# An antibody Fv against a heavy metal transport/detoxification protein

The site on this target, a heavy metal transport/detoxification protein from the Microgenomates group, posed a mixed chemical problem. Its helices carried acidic and basic side chains close to small hydrophobic patches, while its loops offered glycines, cysteines and a histidine. A binder had to cover the nonpolar surface without leaving nearby charges and backbone groups short of partners.

Target sequence: MFDRLKKMFGKSEAPVGTTTWTAHISGMHCGSCAMNIDSALEELDGVIDAHTDYRSNTLTLRVKAEFSTNLENEKKVREIVAGLGYKMEKVER

Starting Fv: VH: EVQLVESGGGLVQPGGSLRLSCAASGFTFDVDLMHWVRQAPGKGLEWVSAIFVSIGTTYYADSVKGRFTISRDNSKNTLYLQMNSLRAEDTAVYYCARDEVDLDVVGVHEYVWGQGTLVTVSS VL: DIQMTQSPSSLSASVGDRVTITCQASQDIDNKVNWYQQKPGKAPKLLIYDTSNLDTGVPSRFSGSGSGTDFTFTISSLQPEDIATYYCQQTASIKWTFGQGTKVEIK

The structures were modelled, and every change in binding came from computation rather than measurement. Binder residues carry H: for the heavy chain or L: for the light chain, numbered sequentially along each, and target residues have no prefix. Each variant was built on the running best and compared with it.

## The heavy chain along the K75 to G83 helix

The first variant was H:I55R/H:V106T. In CDR-H2, H:I55 had rested against K75, K76, E79 and I80, while H:V106 in CDR-H3 had only grazed S26, G27, G85 and K87. The predicted verdict was a large loss, and the complex could not be modelled reliably. A long, positive arginine may have been unwelcome beside the lysines, although the two mutations were never separated.

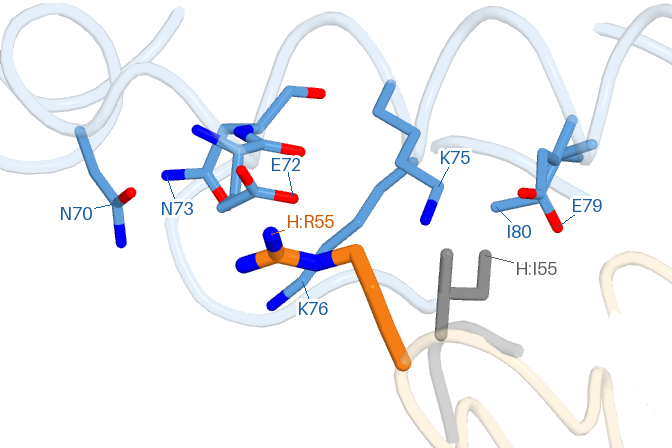
H:I55R near K75, K76, E79 and I80, with the variant laid onto the earlier pose, the old side chain in gray, the new one in orange and target residues in blue. Only one of the repeated predictions is pictured each time, with dashes for its possible hydrogen bonds; the text goes by what most predictions agree on, which may be fewer bonds.

H:F52L replaced a CDR-H2 ring that lay across E79, I80 and G83. Predicted binding strength was far lower than for the running best, again with no dependable placement. Glycine leaves a flat opening on a helix, which an aromatic ring probably covered better than a shorter, branched leucine could.

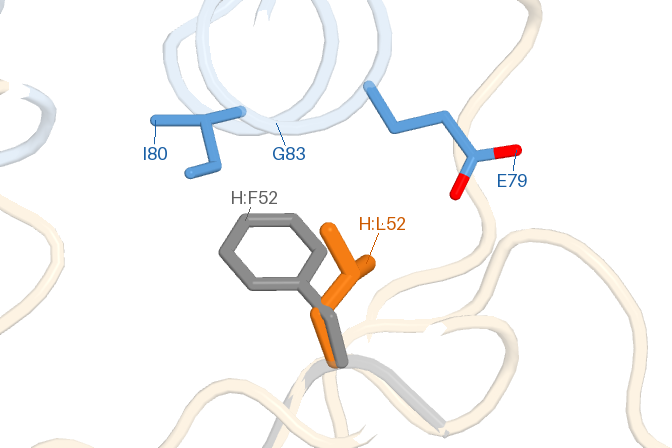
H:F52L beside E79, I80 and G83.

## CDR-L3 and the flanks of the site

L:S93N enlarged a CDR-L3 serine that had just brushed N36 and L84. The variant was predicted to bind much less strongly. The asparagine made only slight contact with N36, and the whole pose shifted. H:F52 gained contact with L84, L:D30 reached C30, and the L:I94 backbone hydrogen-bonded to N36. However, H:V31 and H:F52 left E79, and H:S54 lost its hydrogen bond to K75. The position seemed to have little room for a larger residue.

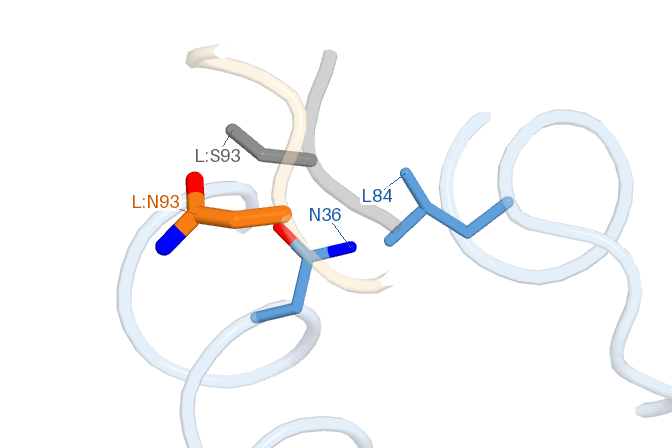
L:S93N beside N36 and L84.

H:L103S/L:D28L changed both flanks. H:L103 in CDR-H3 had leaned on R78 and E79, and L:D28 in CDR-L1 had touched C30 while its backbone hydrogen-bonded to S32. The computed result was a large loss, with no trustworthy pose. Serine would offer little cover to the carbon stems of R78 and E79, but the light-chain mutation could also have contributed.

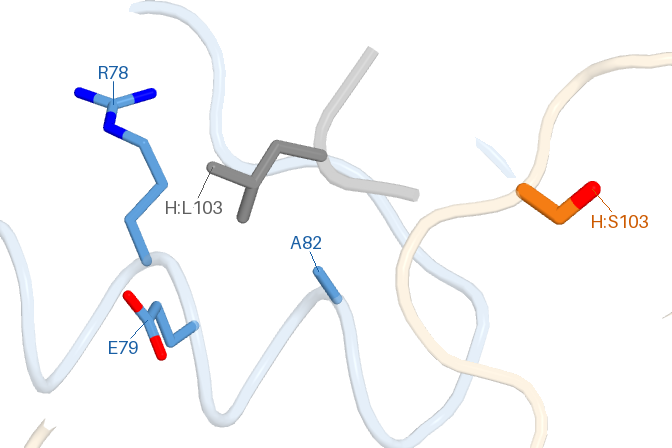
H:L103S near R78, E79 and A82, with the variant laid onto the earlier pose.

## In and around the heavy-chain loops

H:Y111F removed the hydroxyl from a CDR-H3 tyrosine that had no consistent contact with the target. Predicted binding was stronger, and the variant became the running best. The phenylalanine also stayed clear of the target, so the contacts did not explain the gain.

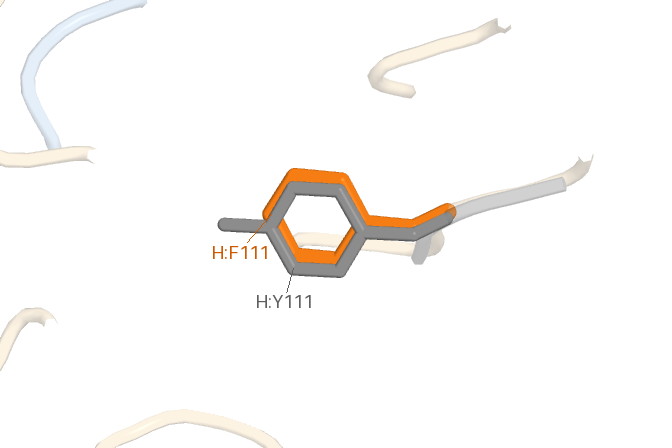
H:Y111F, with no target residue close enough to be drawn.

H:D32N/H:I55T neutralized a CDR-H1 aspartate that made no lasting target contact and shortened the isoleucine lying against K75, K76, E79 and I80. The variant was predicted to bind more strongly, and both mutations were carried forward. H:T55 kept contact with the lysines and hydrogen-bonded to E79, giving up I80, while H:N32 remained out of contact. In this model, H:T57 slipped from L44 and the L:D28 backbone bond to S32 disappeared. Threonine plausibly suited this spot by combining a compact, branched shape with a hydroxyl, but neither mutation could be credited alone.

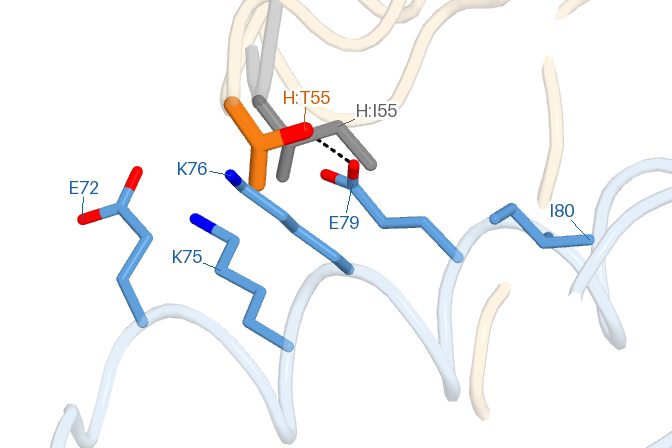
H:I55T beside E72, K75, K76, E79 and I80.

H:L103E put an acid in place of the leucine resting on R78 and E79. The predicted verdict was a large loss. The glutamate did not settle against the target, and it formed no salt bridge with R78. The H:D104 backbone bond to K87 and the L:D30 contact with C33 were also lost. Repulsion from E79 may have mattered, but the reading that also fitted the earlier serine was that this position needed nonpolar bulk.

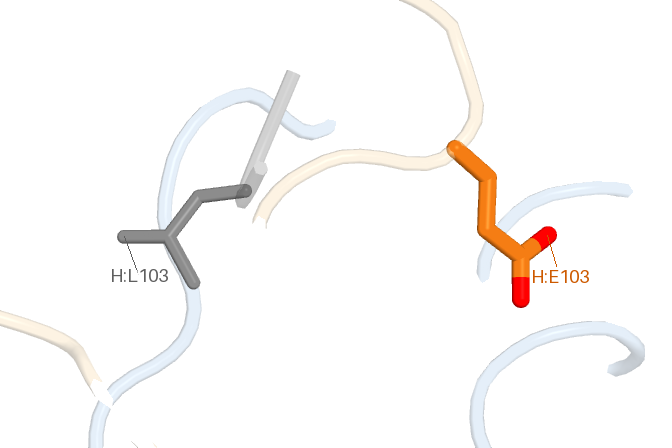
H:L103E, with the old binder laid onto the new pose and no target residue close enough to be drawn.

H:D99Q changed a CDR-H3 aspartate that scarcely reached G83. Computed binding strength rose, making this the new running best. The glutamine hydrogen-bonded to the G83 backbone, although the H:D104 backbone bond to K87 was lost. Carbonyls near the end of a helix often lack partners. Glutamine is longer than aspartate and can donate a hydrogen bond, which probably let it satisfy such a group.

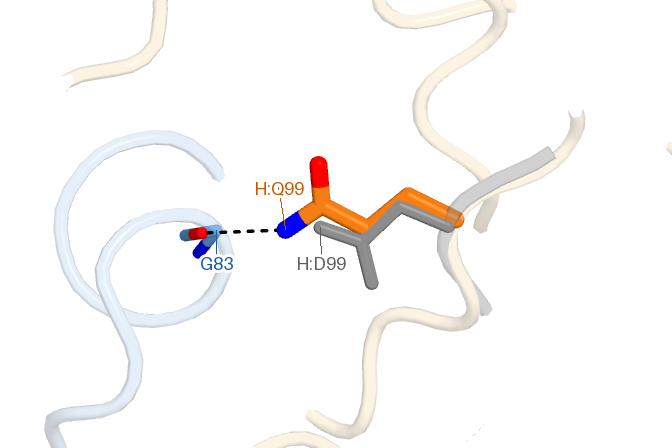
H:D99Q beside G83.

H:D104N removed the charge from another CDR-H3 aspartate, this one in marginal contact with K87. The variant was expected to bind about as strongly and was not kept. The asparagine touched K87 just as lightly, suggesting that the charge had contributed little.

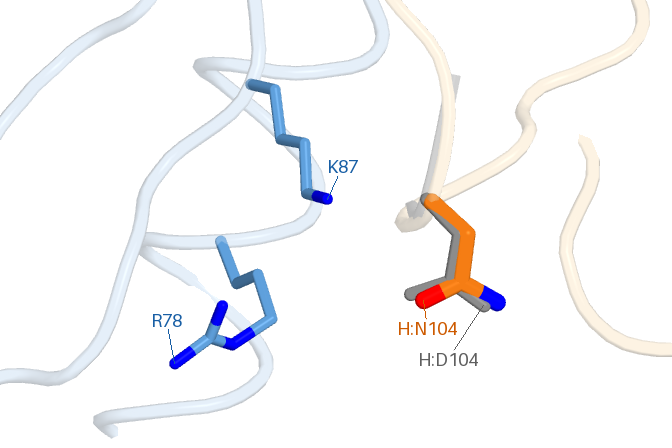
H:D104N near R78 and K87.

## The N36 to E43 helix

L:S93L returned to the serine at the edge of N36 and L84. The computed outcome was a loss. Leucine made fuller contact with N36, but H:Y59 no longer rested on A40 and H:V101 left G83. As with asparagine, a larger residue here appeared to gain little locally while disturbing the heavy chain's fit.

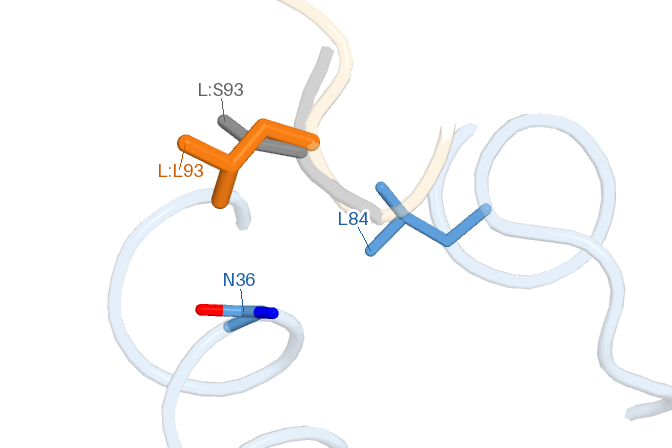
L:S93L beside N36 and L84.

H:Y59N shortened a CDR-H2 tyrosine that lay against A40 and E43 and hydrogen-bonded to the A40 backbone. Predicted binding strength fell below that of the running best. The asparagine hydrogen-bonded to E43, L:D30 gained a bond to Y86, and L:I94 reached G83, but H:F52 and H:V101 both came away from G83. The new interactions apparently could not replace a ring that both covered the helix and reached its backbone.

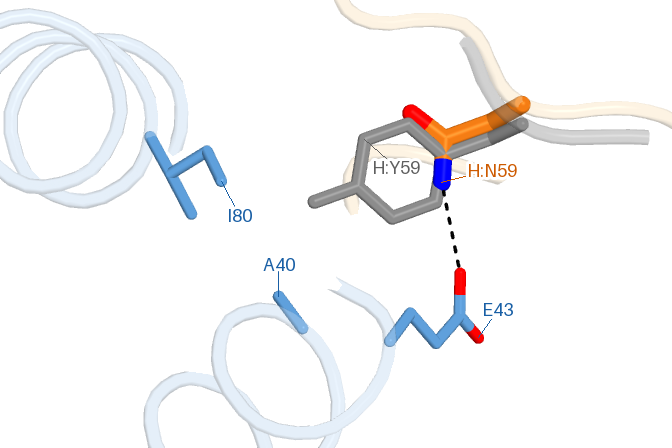
H:Y59N near A40, E43 and I80.

## The H29 and G85 loops

L:D28H swapped the CDR-L1 aspartate touching C30 for a histidine. The variant was predicted to bind about as well, so the running best stood. Histidine kept the C30 contact, which suggested that it did not depend on an acid.

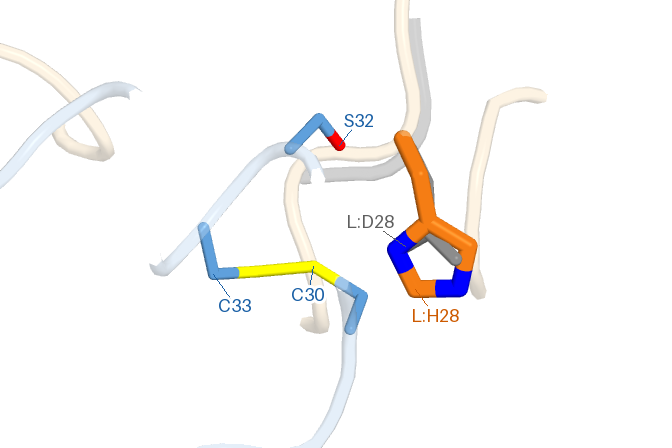
L:D28H near C30, S32 and C33.

H:Q99Y/H:G107T altered two CDR-H3 residues that bonded to the target's main chain: H:Q99 to G83, and H:G107, through its own backbone, to G85. The predicted verdict was a loss. Tyrosine lay against G83 without the hydrogen bond, and threonine had no stable contact with the target. H:L103 also left R78, and H:V106 left G27. Glycine may have allowed a close approach or a loop shape that threonine could not, but the cost could not be divided between the mutations.

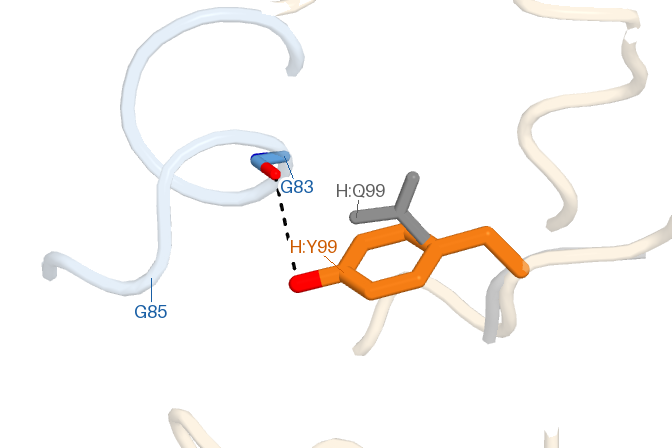
H:Q99Y near G83 and G85.

L:D30F/L:S93L combined a CDR-L1 mutation with the leucine tried earlier. L:D30 had hydrogen-bonded to H29 and touched both H29 and C33, while L:S93 had skimmed N36 and L84. Modelled binding was weaker than for the running best. The phenylalanine kept only a contact with H29, the leucine pressed against N36, and the L:A92 backbone bond to N36 was lost. L:S93L had been unfavorable alone and might have accounted for the result.

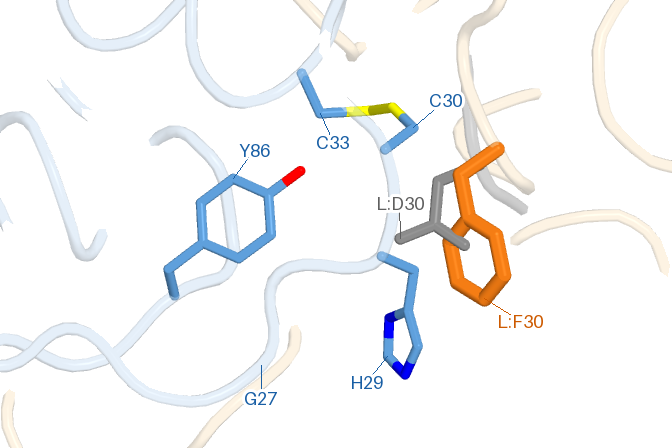
L:D30F from the double variant, near G27, H29, C30, C33 and Y86.

L:D30F alone replaced the same aspartate, with its bond to H29 and contact with C33, while leaving L:S93 in place. The variant was expected to bind about as strongly as the running best and was not adopted. Its ring lay against H29, perhaps compensating for the lost hydrogen bond and C33 contact. This pointed to L:S93L as the main liability in the preceding pair.

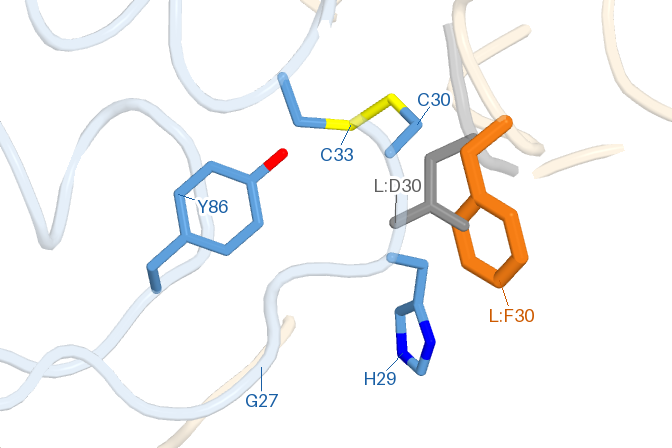
L:D30F as a single mutation, near G27, H29, C30, C33 and Y86.

## The complete interface

The best design overall was H:D32N/H:I55T/H:D99Q/H:Y111F. It was predicted to bind far more strongly than the starting Fv, with a confidently modelled interface.

Final Fv: VH: EVQLVESGGGLVQPGGSLRLSCAASGFTFDVNLMHWVRQAPGKGLEWVSAIFVSTGTTYYADSVKGRFTISRDNSKNTLYLQMNSLRAEDTAVYYCARQEVDLDVVGVHEFVWGQGTLVTVSS VL: DIQMTQSPSSLSASVGDRVTITCQASQDIDNKVNWYQQKPGKAPKLLIYDTSNLDTGVPSRFSGSGSGTDFTFTISSLQPEDIATYYCQQTASIKWTFGQGTKVEIK

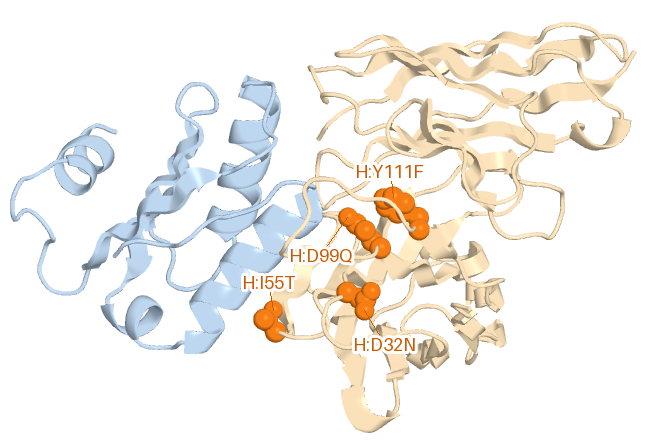
The final complex, with the target in pale blue, the binder in pale orange and the side chains that differ from the start as orange spheres.

The predictions favored close cover of the K75 to G83 helix, with an aromatic ring at H:52 over E79, I80 and G83 and a hydrophobic side chain at H:103 against R78 and E79. On the other helix, they favored tyrosine at H:59 against A40 and E43. Neutral hydrogen-bond donors complemented this cover: glutamine at H:99 for the G83 backbone and, on less direct evidence, threonine at H:55 for E79. Paired mutations also tentatively supported keeping glycine at H:107 against G85 and avoiding arginine at H:55. Phenylalanine at H:111 was preferred for reasons the contacts did not reveal.

The edges looked more permissive, since H:104, L:28 and L:30 each accepted an uncharged replacement with little predicted effect. The mutations to avoid, according to the predictions, were those that shrank H:F52 or H:Y59, made H:103 polar or acidic, or enlarged the serine at L:93.